# Nanobody design against archaeal ribonuclease P protein component 2

The site on archaeal ribonuclease P protein component 2 posed a problem of mixed chemistry. Tryptophans and aliphatic side chains on its helices and an adjoining loop lay close to serines, a glutamine and acidic residues. A binder had to cover the nonpolar surface without leaving the polar groups buried and unpaired.

Target sequence: MKKMKPMLPSLKAKKRYIAFEVISDKPIGRFSAVQSAIWDSCLALMGEAGAAKAAVWLLADKWNEEKQKGIIRTGNKSLDDVKASLALVKKINSQDVIVRSIGVSGMLGKAYRNYVQ

Starting nanobody sequence: QVQLQESGGGLVMTGGSLRLSCAVSGRTSSVYFMAWFRQAPGKEREFVSGMNLIAGSTYSADSVKDRFTISRDKTKNTVYLQMNSLKPEDTAVYYCAALRFPSFDDNLSARSVNYWGQGTQVTVSS

Backbone model:
């Protein structure tokens, strides 16, 4: 019998996969640092309620450390807000960074192959 | 900037119970998810149980979900793992973990963890 998980509003909405990149002088070594920096920006822009509605989920297994690129899953109605949140990231581990969307797809495999791999 | 200290490990017989504690200190205001991971000899560190500190929801790996319960005492800044019906397969070093991201994952990747404790050994004898 399927266990009921806490349901985010976006589980009933179409999902989008945002491929993003981190541009910095030194590569960011840990996925967890990228994850928390992006989450902090989502909170700053959208607040707790808005960030929860966006259902932001960074895919750890799709983080390409060599290329400094990754994938975010979010609800399609929150796409622009999440993209704006990426642009608000200024520092990760005290290093100046630029974080930006480089592509969007409704299919995880296409986003990964086209933009991250 | 977040320090995690586990305690409560030890030797216990099959079918027994044990409660692990994780004392959390430092800059805890941006910790959004607490978890327990474990690592058996020769294996990778794997997710055991976790708690979203914003939503209050809990998550457990399928292998432990009916036997292990994560809980929190906010006034003591302590997270617990109650382990019941222990099996030899539960033998491992157990690690407390903290995330600066409010995960909902019941199979959380260790790569998402921002801070680790030192670990506490749990040994379940037959």

All structures and effects on binding described here were predicted computationally, and none was measured in the laboratory. Residues were numbered sequentially along each chain, without an antibody numbering scheme. Each mutant was built on and compared with the template, meaning the best design at that point.

The starting nanobody made most of its contacts through CDR3. Its F101 lay among target Q35, W39, V56 and L58, its P102 and D105 rested on target W39 and W57 respectively, and its R100 formed a hydrogen bond with target S36 and a salt bridge with target D40. Binder residues 111 to 114 hydrogen-bonded to target S32, Q35 and A60. From CDR1, binder Y32 touched target W39 and L43.

1. L99Y+F104I, both in CDR3, gave a much poorer predicted binder than the starting design. In the template, binder L99 had grazed target Q35 and binder F104 had rested on target L8. The mutant could not be placed reliably, so its contacts were unknown. A bulkier ring at 99 or a β-branched side chain at 104 may have disturbed the loop, but the two effects could not be separated.

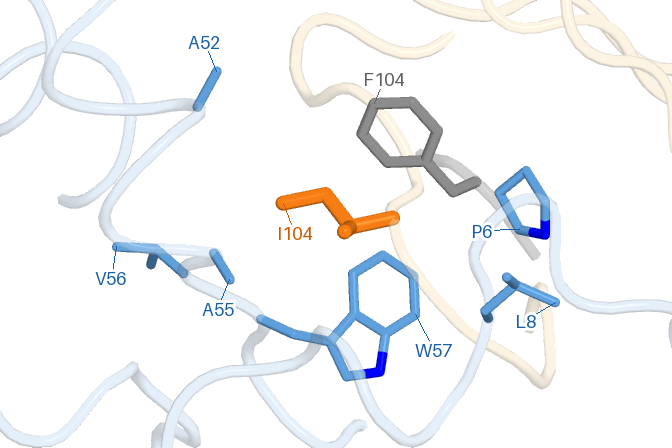
Binder mutation F104I near target L8, A55 and W57, with the old side chain in gray, the new one in orange and target residues in blue. These views use one predicted model apiece and draw its polar contacts as dashes; the text follows the consensus of the predictions, so the two can differ.

2. F101Y+R111S was predicted to weaken binding greatly. Binder F101 had occupied the largely nonpolar patch around target W39 and L58, while binder R111 had leaned on target F31 and hydrogen-bonded to the backbones of S32 and A60. No dependable complex emerged. Tyrosine added a hydroxyl that would need a partner if buried, and serine was probably too short to cover F31, so either mutation could have been responsible.

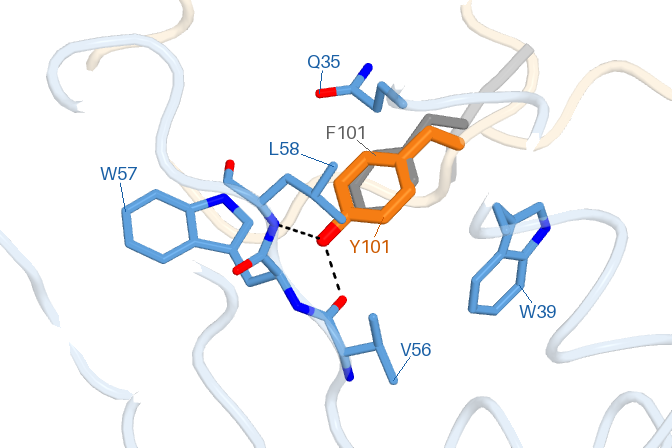
Binder mutation F101Y among target Q35, W39, V56, W57 and L58.

3. P102F+N114D scored far below the template. Binder P102 had sat against target W39, and binder N114 had formed a hydrogen bond to the backbone of target S32. The mutant's placement was too uncertain to show what replaced these contacts. Exchanging proline for a large aromatic residue may have loosened or crowded CDR3, although the new charge at 114 could not be excluded as a cause.

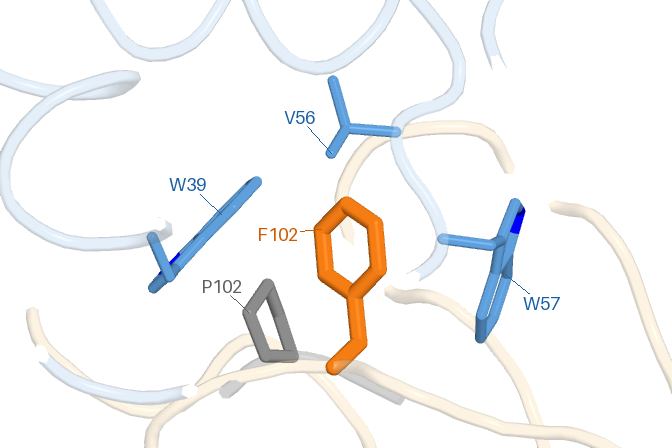
Binder mutation P102F beside target W39, V56 and W57.

4. With R111S+V113T, predicted binding was sharply reduced. Both binder positions had used their backbones to hydrogen-bond with target S32, and the mutant had no well-defined position on the target. Serine and threonine could in principle have kept those bonds, which suggested a side-chain effect, such as lost packing on target F31 or an altered loop shape. R111S had now appeared in two poor mutants, though never alone.

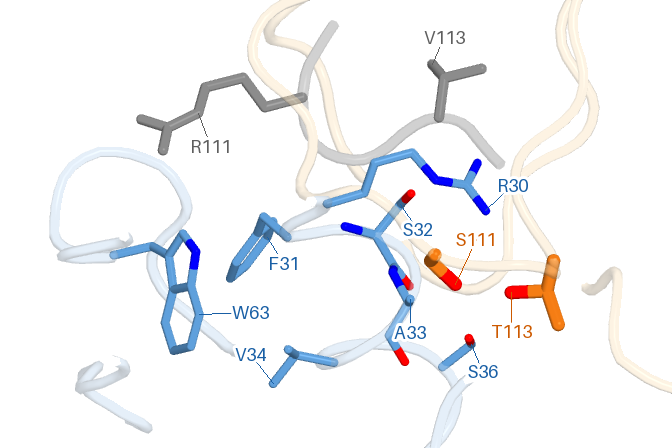
Binder mutations R111S+V113T, laid onto the template's pose, near target F31, S32 and S36.

5. F101Y+F104P was predicted to bind much worse. Binder Y101 kept the packing partners of phenylalanine, added target W57, and hydrogen-bonded to the backbone of target V56, W57 and L58. Binder P104 lay against W57, whereas F104 had reached target L8. These contacts did not explain the loss. The cost of taking a hydroxyl out of water, or backbone strain from proline, may have outweighed the new hydrogen bonds.

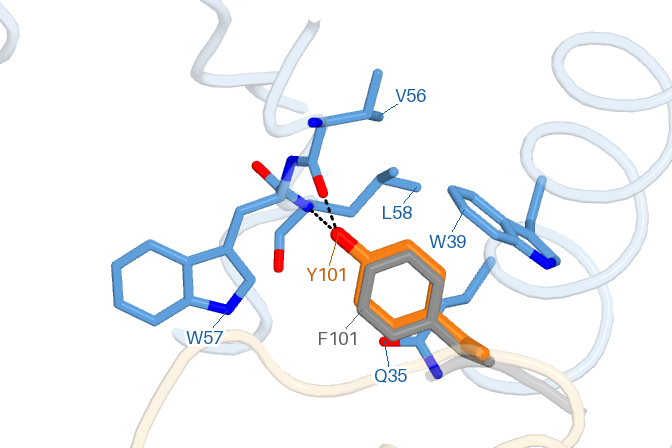
Binder mutation F101Y with target Q35, W39 and the loop from V56 to L58.

6. L99I+S112R scored far below the template. Binder S112 had hydrogen-bonded to target Q35 through both its backbone and its side chain, and binder L99 had lightly touched the same glutamine. The prediction gave no trustworthy arrangement for the mutant. Arginine plausibly did not fit where a small hydroxyl had served, though the shifted branch point at 99 may also have mattered.

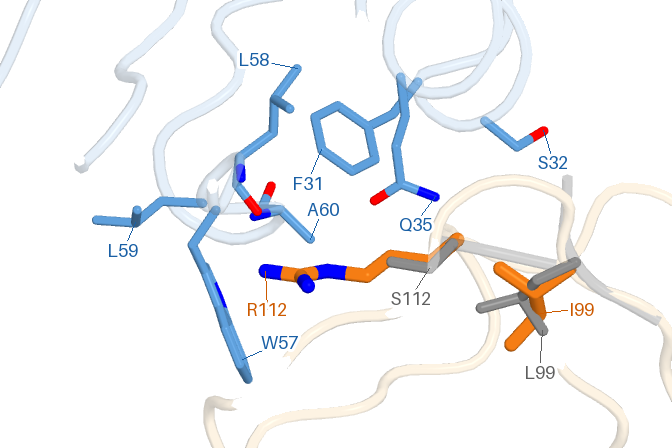
Binder mutations L99I+S112R, superposed on the template's pose, near target F31, S32, Q35 and L58.

7. F101Y+S109G was a far poorer predicted binder. Binder S109 had only brushed target A60, whereas binder F101 had been central to the interface, and no reliable contacts could be assigned to their replacements. Glycine may have made CDR3 more flexible. However, F101Y had now accompanied a large loss with three different partners, which cast suspicion on the added hydroxyl without isolating it.

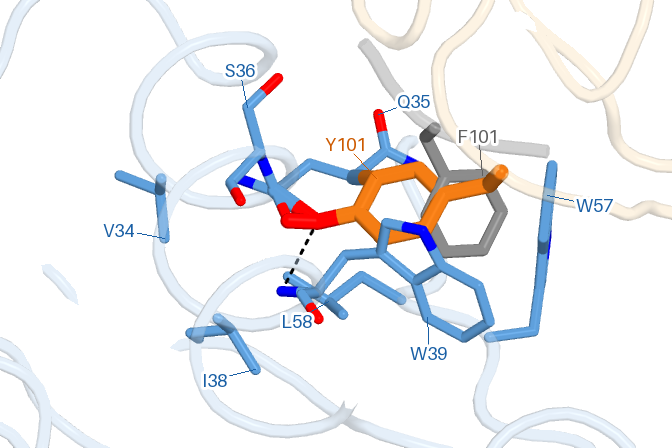
Binder mutation F101Y surrounded by target Q35, I38, W39, W57 and L58.

8. F104L+R111K improved predicted binding, and this mutant became the template. Binder K111 kept the packing on target F31 and the backbone-to-backbone hydrogen bond with S32, but lacked arginine's bond to A60 in this model. Binder L104 gave up target L8 and made only glancing contact with W57. The gain was not evident from the contacts, although they suggested that lysine's long aliphatic stem could stand in for arginine's against F31.

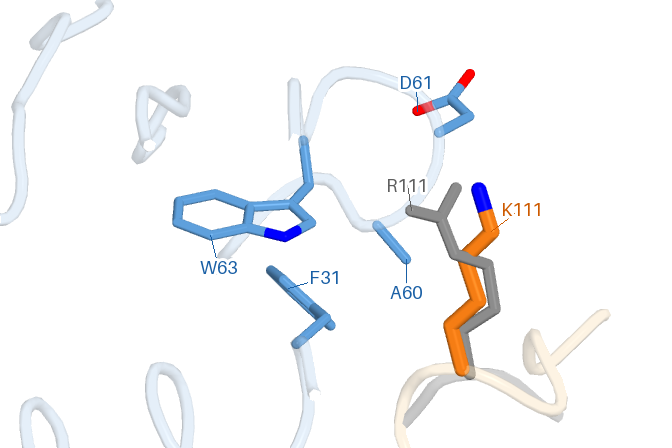
Binder mutation R111K near target F31, A60, D61 and W63.

9. D106P+L108V was predicted to strengthen binding, and both mutations were carried forward. Binder D106 had formed a salt bridge with target K3, whereas P106 rested on target W57. Binder L104 also settled against target A55 and W57. Proline may have helped by covering the indole and stiffening the loop in a suitable shape. Neither leucine nor valine at 108 touched the target consistently, but an indirect contribution remained possible.

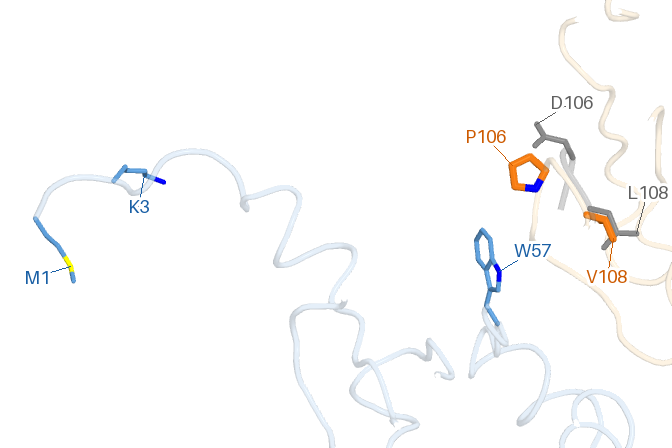
Binder mutations D106P+L108V with target M1, K3 and W57.

10. A55Y+N114D left predicted binding essentially unchanged, and the template was retained. In CDR2, binder A55 had made no lasting contact, while Y55 reached target L8 and A52 and hydrogen-bonded to the A52 backbone. Binder D114 bonded to target S32, in place of asparagine's bond to that residue's backbone. The nanobody shifted, bringing its I54 onto target W39 and giving its K111 packing and a hydrogen bond at target A60, while its V113 lost the backbone bond to S32. Gains and losses may have cancelled.

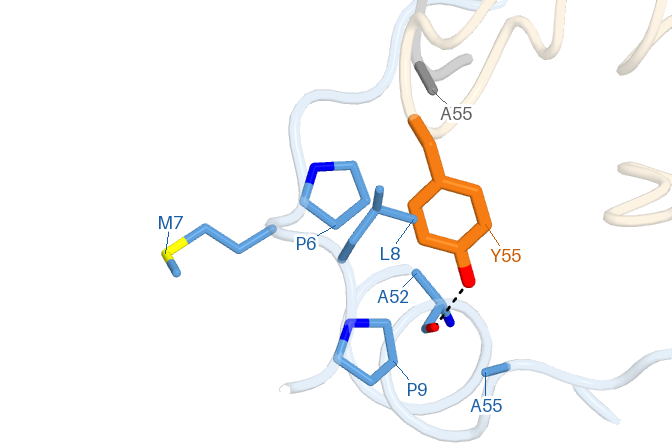
Binder mutation A55Y near target L8, P9, A52 and A55.

11. I54L+A55Y was a better predicted binder and became the new template. Neither CDR2 position had held a steady contact in the previous one. Binder L54 now lay against target W39, E48 and A52, and binder Y55 touched A52 and hydrogen-bonded to its backbone. Elsewhere, binder Y32 gained packing on target L43 and a hydrogen bond to E48, and binder F101 reached target W57. Engaging CDR2 probably broadened the interface. Because the earlier A55Y mutant had also carried N114D, the gain could not be assigned to leucine alone.

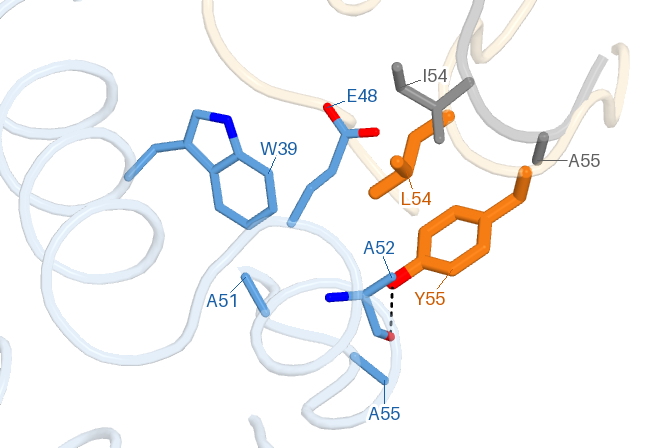
Binder mutations I54L+A55Y beside target W39, E48, A51 and A52.

12. S109Y+V113S greatly reduced predicted binding. Binder S109 had been in marginal contact with target A60, and the backbone of binder V113 had bonded to target S32. The mutant could not be docked with any certainty. Tyrosine may have been too large for the space near A60, or serine may have removed nonpolar bulk that helped position the backbone at 113.

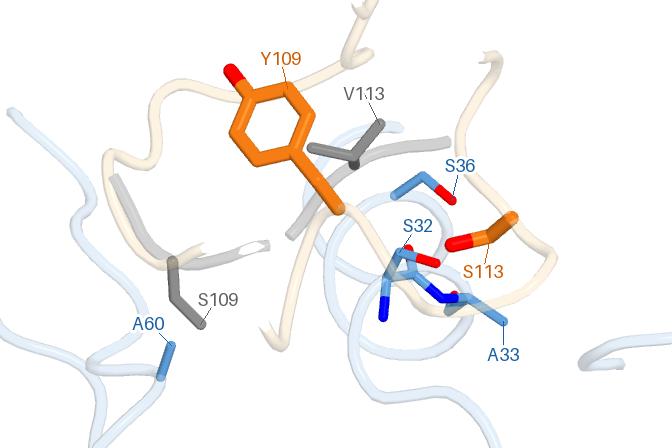
Binder mutations S109Y+V113S, overlaid on the template's pose, near target S32, S36 and A60.

13. P102N+L104D was predicted to bind far worse. Binder N102 still touched target W39, as proline had, but D104 only skimmed target W57 and R73, where leucine had covered target A55 and W57. Binder Y32 also lost its hydrogen bond to target E48, and binder L54 came away from target W39 and A52. Two polar side chains probably suited this nonpolar surface poorly, and the nearby arginine provided no salt bridge in compensation.

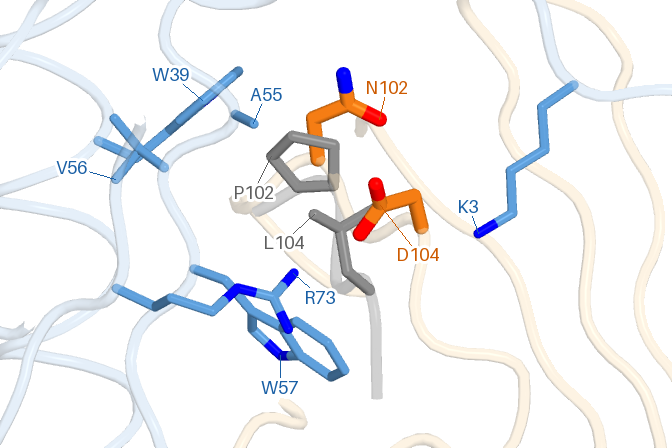
Binder mutations P102N+L104D with target W39, A55, W57 and R73.

14. L99H+D105L scored far below the template. Binder L99 had made slight contact with target Q35, and binder D105 had lain against target W57. No credible binding mode was found for the mutant. Although leucine might have seemed a natural partner for tryptophan, aspartate may have supported the loop's shape or its exposure to water. Equally, polar histidine may have been a poor substitute at 99.

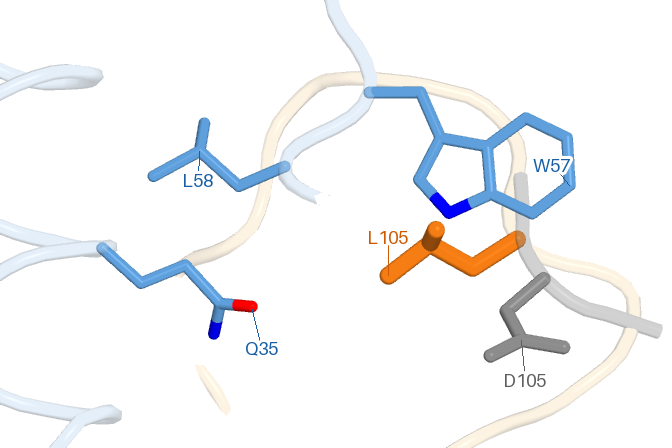
Binder mutation D105L, placed on the template's pose, near target Q35, W57 and L58.

15. L54I+L104G was predicted to weaken binding. Binder L54 had contacted target W39, E48 and A52, and binder L104 had contacted target A55 and W57, but neither replacement kept a stable contact. The hydrogen bonds from binder Y32 to target E48 and from binder Y55 to target A52 disappeared, as did the contact of binder F101 with target W57. Both leucines plausibly helped seat their neighbours, though their shares of the loss were unresolved.

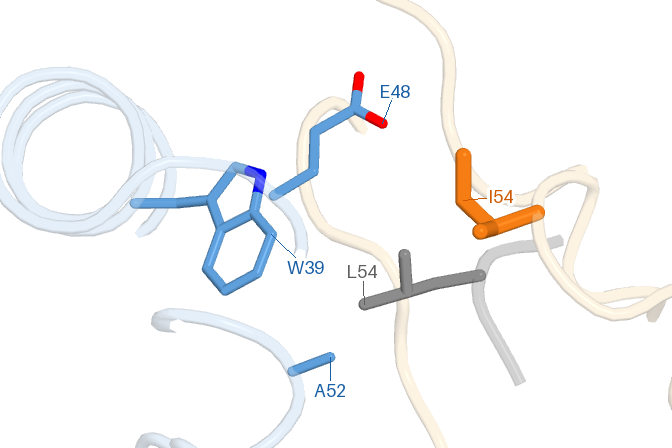
Binder mutation L54I beside target W39, E48 and A52.

The best design overall was mutant 11, which carried I54L+A55Y+F104L+D106P+L108V+R111K relative to the start. It was predicted to bind far better than the starting nanobody, and its interface was modelled with confidence.

Final sequence: QVQLQESGGGLVMTGGSLRLSCAVSGRTSSVYFMAWFRQAPGKEREFVSGMNLLYGSTYSADSVKDRFTISRDKTKNTVYLQMNSLKPEDTAVYYCAALRFPSLDPNVSAKSVNYWGQGTQVTVSS

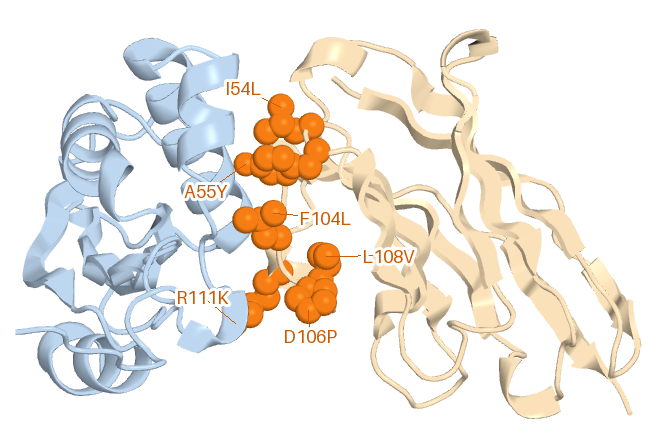
The whole final complex, with the target in pale blue, the binder in pale orange and side chains that differ from the start as orange spheres.

For this target, the predictions favored nonpolar cover over W39 and W57. Binder F101 spanned both tryptophans, with Y32, L54 and P102 on the first and L104, D105 and P106 on the second. Leucine at binder position 54 together with tyrosine at 55 extended that cover to target A52. The favored polar contacts paired binder R100 with target S36 and D40, binder Y32 with target E48, and the small binder S112 with target Q35, while binder K111, V113 and N114 hydrogen-bonded to target S32. A long, basic side chain suited position 111, where lysine lay on target F31 and, in the final model, also bonded to the backbone of target A60.

The predictions disfavored mutants with tyrosine at binder position 101, a replacement for proline at 102, serine at 111, arginine at 112, or a polar residue at 113. The same held for those with isoleucine, proline, aspartate or glycine at 104, and for those that altered L99, D105 or S109. Since all mutations came in pairs, these single-position preferences remained inferences. Overall, the favored designs added close nonpolar packing around the tryptophans while preserving the hydrogen bonds to target S32, Q35 and S36.